# Recognition of Mini-ribonuclease 3 by a Designed Nanobody

The target is Mini-ribonuclease 3 from Acholeplasma laidlawii: MNGLALAYLGDAYYELEIRKYLITQGIRNVGKLHTEKVRLASNEAQASIMNYFLSLEILSEEEIDAYKKGRNKSHNSRKQMDMVTYQQATGFESLIGYLSIIDEQRAKDLINLGITFIKQGGYNG

The starting binder is a 115-residue nanobody: QLQLVESGGGLVQAGGSMRLSCAASRNIEDIQTGWHRQAPGKQRELVAKIVEGVIRYADSVKGRFTISRDNTKNTVYLQMNSLKVEDTAVYYCAALNPFLGEEYWGQGTQVTVSS

Predicted complex (target, then binder):
Amino acid sequence: MNGLALAYLGDAYYELEIRKYLITQGIRNVGKLHTEKVRLASNEAQASIMNYFLSLEILSEEEIDAYKKGRNKSHNSRKQMDMVTYQQATGFESLIGYLSIIDEQRAKDLINLGITFIKQGGYNG
Amino acid sequence: QLQLVESGGGLVQAGGSMRLSCAASRNIEDIQTGWHRQAPGKQRELVAKIVEGVIRYADSVKGRFTISRDNTKNTVYLQMNSLKVEDTAVYYCAALNPFLGEEYWGQGTQVTVSS
């Protein structure tokens, strides 16, 4: 499966997991849910999380390959976005999309690691 | 300072099992911890590492070894099953603070697998 298709799936999977997380934190106001979702799921947030995973060297070779498929398939059609950020976010979504199919628990564990990273001040919007 | 003390090494027959423990001197919840090993004449290599429940294994041990962590006891474990002679090495517990770049290592524990 190509990296853009995996990113297409990962975009939806990640968004669902983030929304579930925010509900479990007790947030009920839809406006606040949206604001917190953007904080955790923006391209910039995803790129920061992806860079954190890479710095930890916690990903297997197969997981790195899945990330690269999304990163390498992204291109400069986005004129208002940092290309590096877009590539990293697309790679992140490709990684998550891949794992959501082959090892869903691993996908959830990585998402939780990313949420913890952001909440501890690793990225502040 | 963070201090790491390994225990549980020794001699085991091929096909056997062994569990290593690494006691940390303080809380390690937000620190990447893991196990490395160095066989005679070889470079030290990753065996397994864990951060916030996310784990990476070396390919050579995947499916046979299990890393786990008990944050209430500040202890990291390595359960080694289906041991092979090539698993013979000194096993080191390691901790890395990825934000500060600080590395901490235990003194190592010998694991010897006999055929």
């Amino acid at each position: 499966m190509n990296g853009l298709a995996l990113a297409y799936l990962g975009d939806a999977y990640y968004e669902l997991e983030i929304r579930k997380y925010l509900i479990t934190q007790g947030i009920r106001n839809v406006g606040k849910l949206h604001t917190e979702k953007v904080r955790l799921a923006s391209n910039e947030a995803q790129a920061s999380i992806m860079n954190y995973f890479l710095s930890l060297e916690i990903l297997s070779e197969e997981e790195i390959d899945a990330y690269k498929k999304g990163r390498n398939k992204s291109h400069n059609s986005r004129k208002q976005m940092d290309m590096v950020t877009y590539q990293q976010a697309t790679g992140f979504e490709s990684l998550i999309g891949y794992l959501s199919i082959i090892d869903e628990q691993r996908a959830k564990d990585l998402i939780n690691l990313g949420i913890t990273f952001i909440k501890q001040g690793g990225y502040n919007g | 300072q963070l201090q790491l003390v390994e225990s549980g090494g020794g001699l085991v027959q091929a096909g056997g099992s062994m569990r290593l423990s690494c006691a940390a001197s303080r809380n390690i919840e937000d620190i990447q911890t893991g196990w490395h090993r160095q066989a005679p004449g070889k470079q030290r290599e990753l065996v397994a590492k864990i951060v916030e429940g996310v784990i990476r294994y070396a390919d050579s041990v995947k499916g046979r070894f299990t890393i786990s962590r008990d944050n209430t006891k500040n202890t990291v474990y390595l359960q080694m099953n289906s041991l092979k002679v090539e698993d013979t090495a000194v096993y080191y517990c390691a901790a890395l603070n990825p934000f500060l770049g600080e590395e901490y290592w235990g003194q190592g524990t010998q694991v010897t697998v006999s055929s």

Numbering is sequential along each chain and follows no antibody scheme. All structures and outcomes are computed rather than measured, with each effect inferred by comparing predicted interfaces.

The target site comprises helical Tyr52 and Leu56, the loop residues Glu57 to Leu59, and a helical stretch from Arg106 to Gln120. The binder's CDR2 supplies most of the initial contacts, including hydrogen bonds from Lys49 to the backbone of target Leu56 and Glu57. Each candidate derives from the parent sequence, the best design up to that point.

## 1. Glu52 to Ser

Binder Glu52, in CDR2, rests against target Leu113. With serine in its place, predicted binding persists essentially unchanged, and the parent sequence stays. Serine only grazes target Asn112, Leu113 and Thr116, suggesting that the long acidic side chain contributes little in this background.

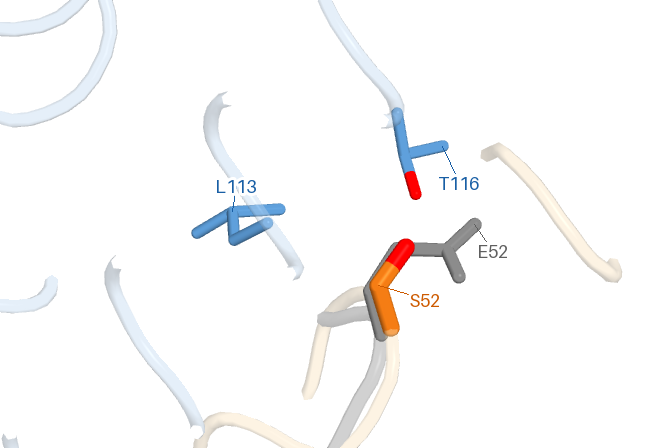
Glu52 to Ser, with the old side chain gray, the new one orange, and target Leu113 and Thr116 blue. In every panel, a dashed line is a polar contact in that particular model; the description keeps to bonds found in a majority of the models.

## 2. Val51 to Met and Gly53 to Lys

In CDR2, Val51 lies against target Ile58 and Leu113, while Gly53 has no steady partner. This candidate is predicted to be a far poorer binder and is dropped. It has no reliable placement on the target, so contacts cannot explain the loss or assign it to either mutation.

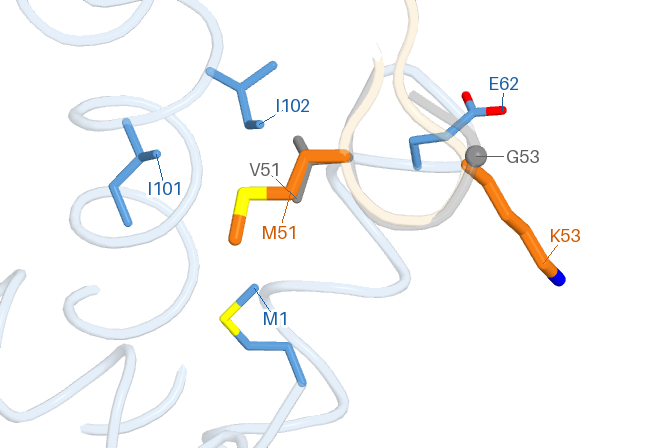
Val51 to Met and Gly53 to Lys, with the old binder overlaid on the new pose, near target Met1, Glu62, Ile101 and Ile102.

## 3. Asp30 to Tyr and Phe99 to Met

Asp30 in CDR1 makes no consistent contact, and Phe99 in CDR3 meets target Tyr52 and Phe117. The doubly mutated candidate is modelled as much the stronger binder and becomes the parent sequence.

Tyr30 now lies against target Thr116 and Gln120, and binder Glu52 gains a hydrogen bond to Thr116. Met99 only brushes target Phe117 and Gln120 to Gly122. Added coverage of the helix plausibly explains the gain, although neither mutation is tested alone.

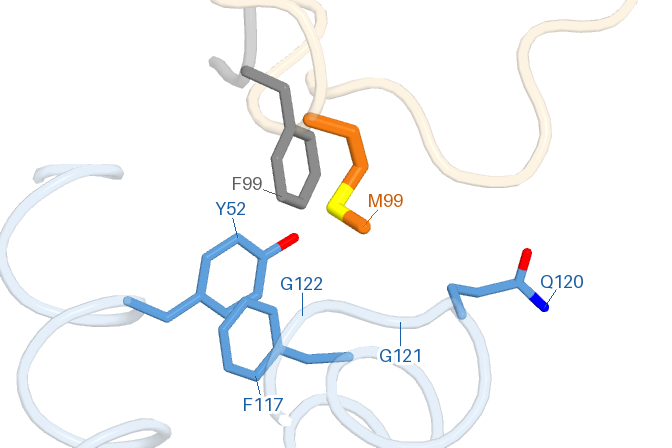
Phe99 to Met, with target Tyr52, Phe117 and Gln120 to Gly122.

## 4. Val54 to Pro and Pro98 to Ile

Val54 in CDR2 nestles among target Ile58, Asp109, Leu110 and Leu113, and Pro98 in CDR3 touches target Tyr52 and Leu56. With both mutations, predicted binding goes down sharply, and the parent sequence stands. No dependable complex emerges. Proline may distort the CDR2 turn, but the two effects cannot be separated.

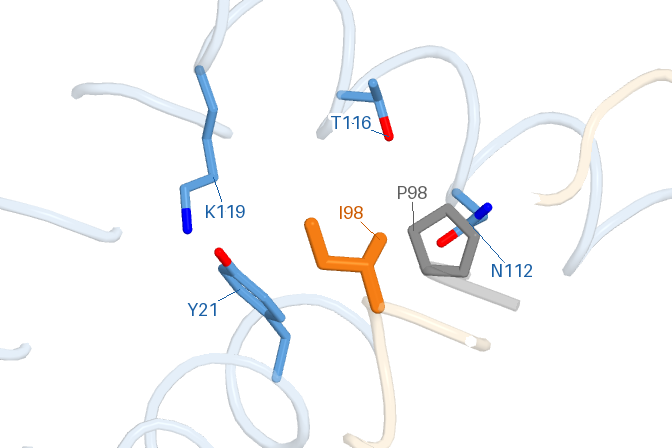
Pro98 to Ile, with the old binder overlaid on the new pose, near target Tyr21, Asn112, Thr116 and Lys119.

## 5. Arg56 to Ile

Arg56 in CDR2 hydrogen-bonds to the backbone of target Glu57 and leans on Ile58. Isoleucine here gives a far looser predicted binder, which is discarded. Its position on the target is uncertain, but a hydrocarbon side chain cannot supply that hydrogen bond, a likely cost.

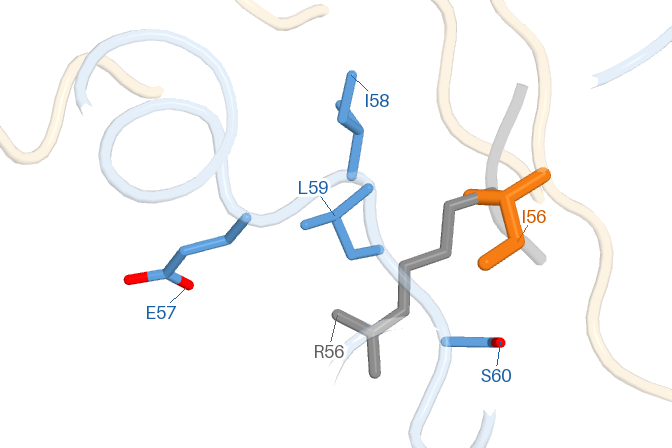
Arg56 to Ile, with target Glu57 to Ser60.

## 6. Gly53 to Arg and Val54 to Met

Binder Gly53 skims target Asp109, while Val54 sits between target Ile58 and the helix bearing Leu110 and Leu113. Relative to the parent sequence, predicted binding deteriorates greatly, and the pair is rejected. No trustworthy pose is available to explain why, though methionine may be too long for the space valine occupies.

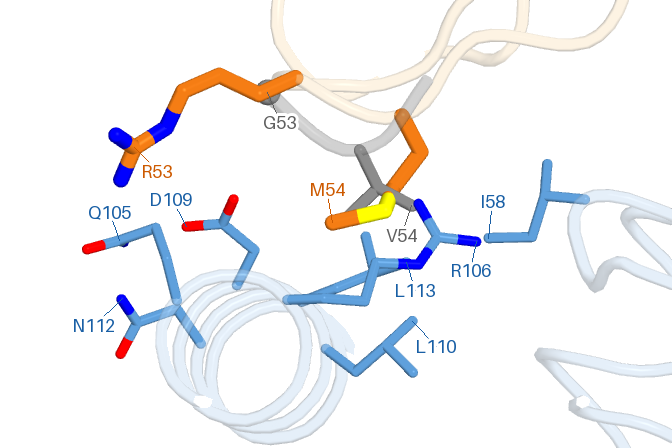
Gly53 to Arg and Val54 to Met, with target residues including Ile58, Asp109, Leu110 and Leu113.

## 7. Arg56 to Tyr

Tyrosine replaces the binder arginine that engages target Ile58 and the Glu57 backbone. The candidate is expected to be a much poorer binder and is not kept. Tyr56 still meets Ile58, but the hydrogen bond disappears. Binder Gln32 also loses target Leu56, and Val51 loses target Ile58. Bulk alone appears unable to replace arginine.

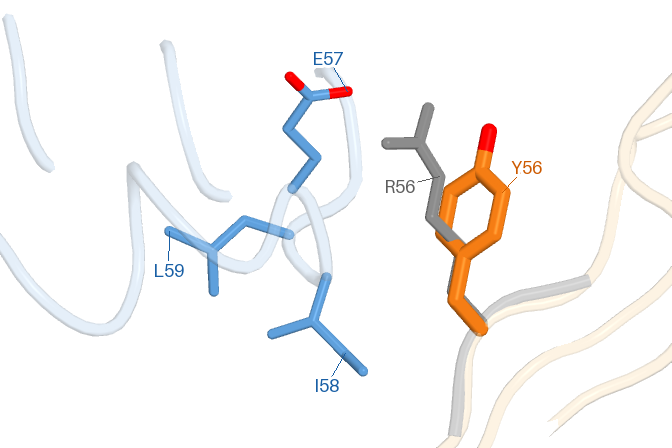
Arg56 to Tyr, with target Glu57, Ile58 and Leu59.

## 8. Tyr30 to Leu and Gln32 to Trp

In CDR1, Tyr30 covers target Thr116 and Gln120, and Gln32 contacts target Leu56. This candidate is computed to be much the weaker binder, so the parent sequence remains.

Leu30 reaches target Thr116, Phe117 and Gln120, and its backbone hydrogen-bonds to target Tyr52. Binder Glu29 also gains contacts. However, Trp32 scarcely reaches Leu56, binder Val51 trades target Ile58 for Leu56, and binder Glu52 loses its hydrogen bond to Thr116. The new contacts seem to displace more useful ones.

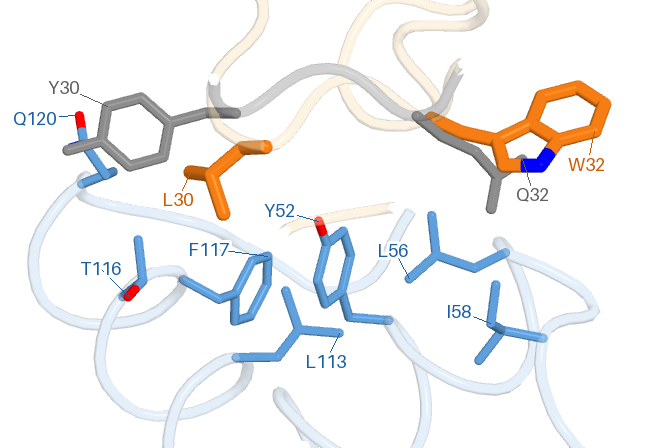
Tyr30 to Leu and Gln32 to Trp, with target residues including Tyr52, Leu56, Thr116, Phe117 and Gln120.

## 9. Ile31 to Tyr and Arg56 to Leu

Ile31 in CDR1 has no regular partner, whereas binder Arg56 holds the target loop at Glu57 and Ile58. With these mutations, modelled binding falls steeply, and neither is carried forward. The pose is unresolved. Losing arginine could account for the fall, given its single substitutions, but Tyr31 may contribute.

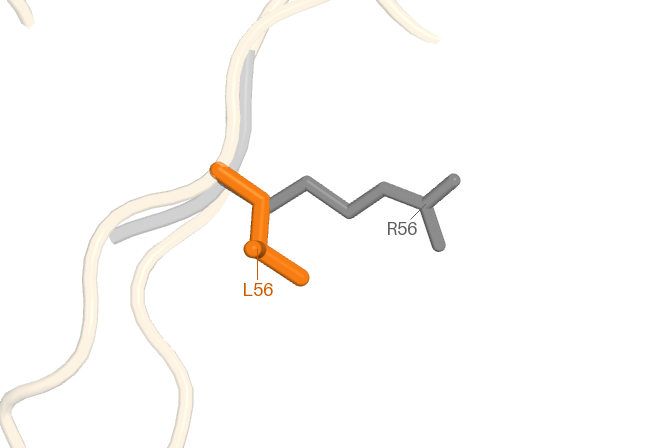
Arg56 to Leu, with the old binder overlaid on the new pose and no target residue near enough to draw.

## 10. Val54 to Gln and Met99 to Leu

Binder Val54 occupies the patch around target Ile58, Leu110 and Leu113, while Met99 lightly touches target Phe117 and Gln120 to Gly122. The resulting binder is predicted to be far looser and is set aside. It docks in no convincing way. A polar amide may suit valine's largely hydrophobic niche poorly, though that mutation is not isolated.

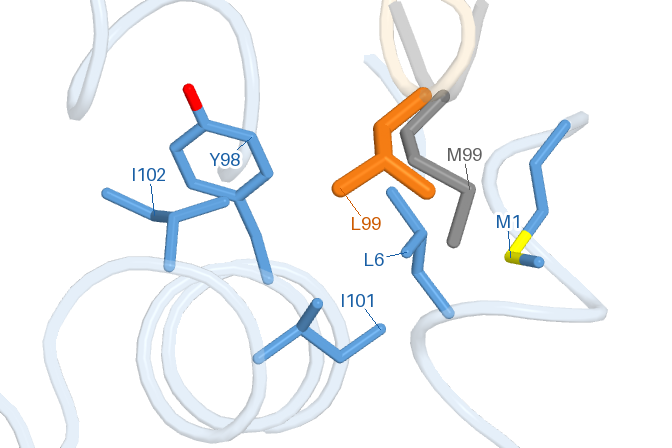
Met99 to Leu, with the old binder overlaid on the new pose, near target Met1, Leu6, Tyr98, Ile101 and Ile102.

## 11. Gln32 to Leu

Binder Gln32 lies against target Leu56. With leucine here, predicted binding improves, and the candidate becomes the parent sequence. Leu32 keeps the same partner, while binder Met99 settles onto target Phe117 and Val51 loses target Ile58. Pairing leucine with leucine probably avoids the cost of partly burying an amide.

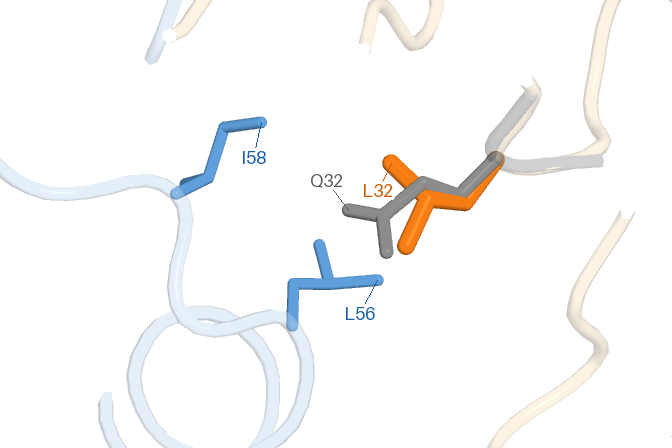
Gln32 to Leu, with target Leu56 and Ile58.

## 12. Arg56 to Ile with Leu32 present

Binder Arg56 now hydrogen-bonds to the backbone of target Glu57 and Leu59, besides touching Ile58. The isoleucine candidate is predicted to be a far poorer binder and is dropped. Ile56 preserves only the Ile58 contact, which again points to the value of arginine's hydrogen bonding.

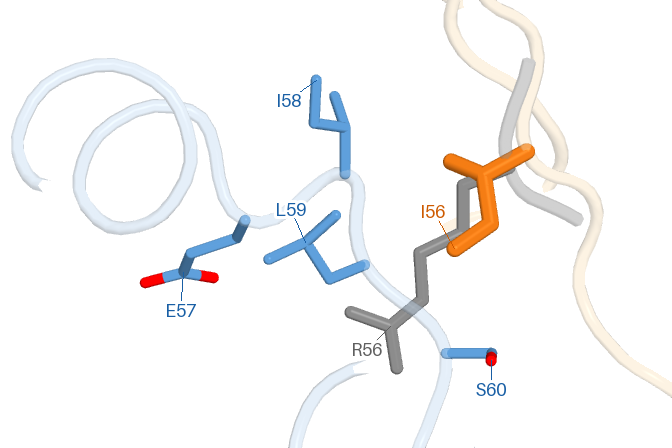
Arg56 to Ile, beside target Glu57, Ile58, Leu59 and Ser60.

## 13. Leu32 to Phe and Ile55 to Asp

Binder Leu32 meets target Leu56, and the backbone of CDR2 Ile55 hydrogen-bonds to target Arg106. The candidate is modelled as by far the weaker binder, leaving the parent sequence in place. Although aspartate near arginine looks attractive, no credible complex forms in the prediction, and the cause remains open.

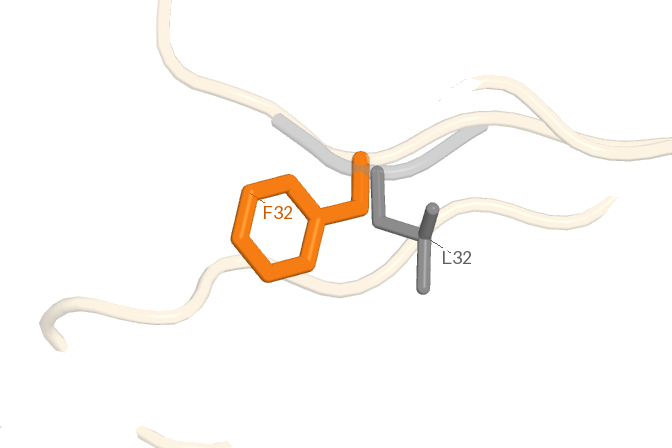
Leu32 to Phe, with the old binder overlaid on the new pose and no target residue within drawing range.

## 14. Val51 to Ile and Gly53 to Arg

Binder Val51 contacts target Leu113, and Gly53 just reaches target Asp109. With both mutations, predicted binding goes up, and both enter the parent sequence.

Ile51 spans target Leu56 and Leu113, while Arg53 lies against Asp109. Extra hydrophobic surface and complementary charge may each help. Since Arg53 is accommodated here, the loss in candidate 6 more likely involves Met54.

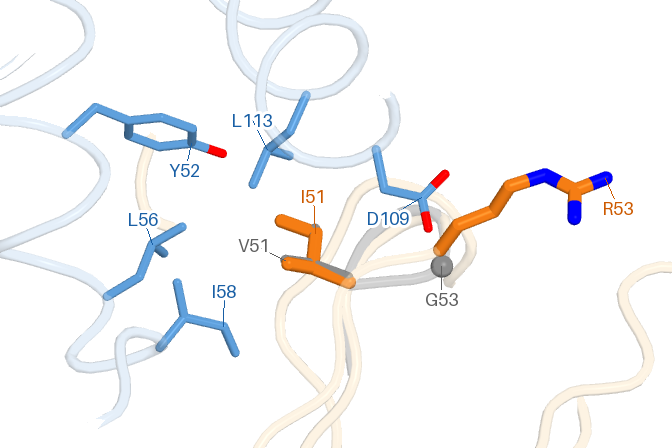
Val51 to Ile and Gly53 to Arg, with target Tyr52, Leu56, Ile58, Asp109 and Leu113.

## 15. Thr33 to Val and Leu100 to Ser

Neither Thr33 in CDR1 nor Leu100 in CDR3 consistently touches the target. The candidate is predicted to bind about as tightly as the parent sequence, which is retained. The new residues also stay off the interface. Shifts elsewhere may cancel: binder Tyr30, Lys49 and Ile51 gain contacts, while Leu32 and Pro98 lose target Leu56.

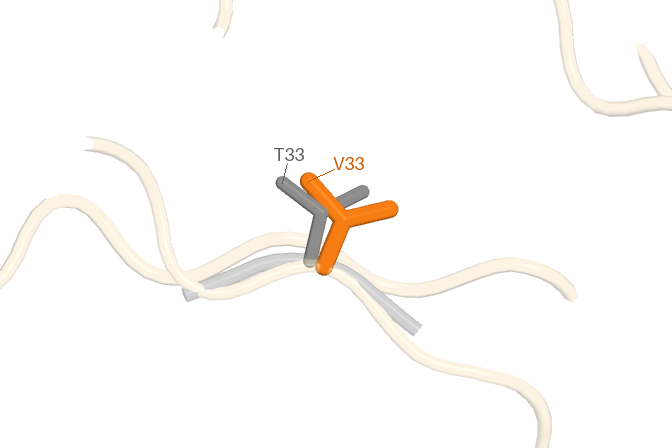
Thr33 to Val, with no target residue close enough to show.

## 16. Pro98 to Met

Binder Pro98 rests on target Leu56. With methionine, computed binding remains much the same, and the mutation is not adopted. Met98 reaches target Tyr52, Ser55 and Leu56, but binder Ile51 loses Leu56 and Met99 loses target Phe117, apparently an even exchange.

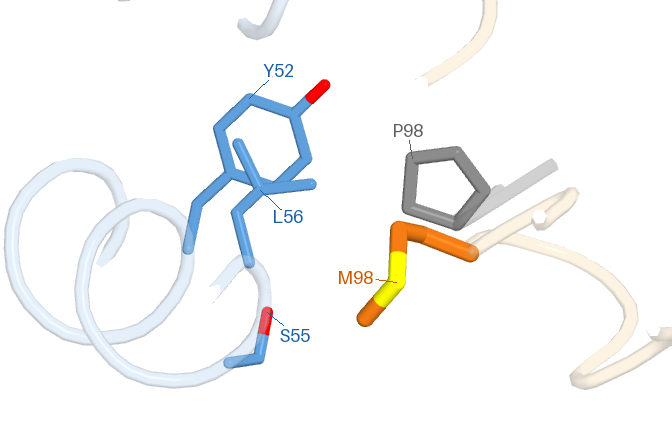
Pro98 to Met, with target Tyr52, Ser55 and Leu56.

## What the target asks of a binder

The best design is candidate 14, which carries Tyr30, Leu32, Ile51, Arg53 and Met99 and is predicted to bind far better than the start.

Its sequence is: QLQLVESGGGLVQAGGSMRLSCAASRNIEYILTGWHRQAPGKQRELVAKIIERVIRYADSVKGRFTISRDNTKNTVYLQMNSLKVEDTAVYYCAALNPMLGEEYWGQGTQVTVSS

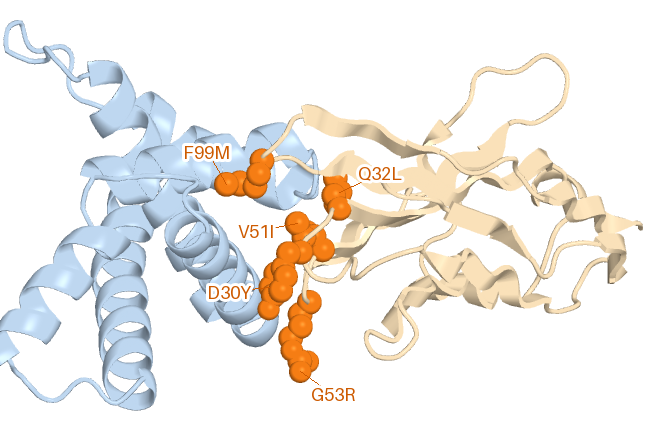
The final complex, with the target pale blue, the binder pale orange and side chains that differ from the start as orange spheres.

The predictions favor an interface carried by CDR2, with Val54 among target Ile58, Leu110 and Leu113, and Lys49 and Arg56 donating hydrogen bonds to the target backbone. Binder Ile51 and Arg53 are favored together, as are Tyr30 and Met99, while Leu32 helps on its own against target Leu56. Binder positions 33, 52, 98 and 100 each tolerate a substitution without clear gain.

The predictions argue most directly against replacing Arg56 with an aliphatic or aromatic residue. Paired mutations give less certain grounds to avoid proline or longer side chains at 54, aromatic rings at 32, aspartate at 55, and Met51 with Lys53. The favored binder offers compact aliphatic side chains to the target's hydrophobic patch and long, basic hydrogen-bond donors to the adjoining loop.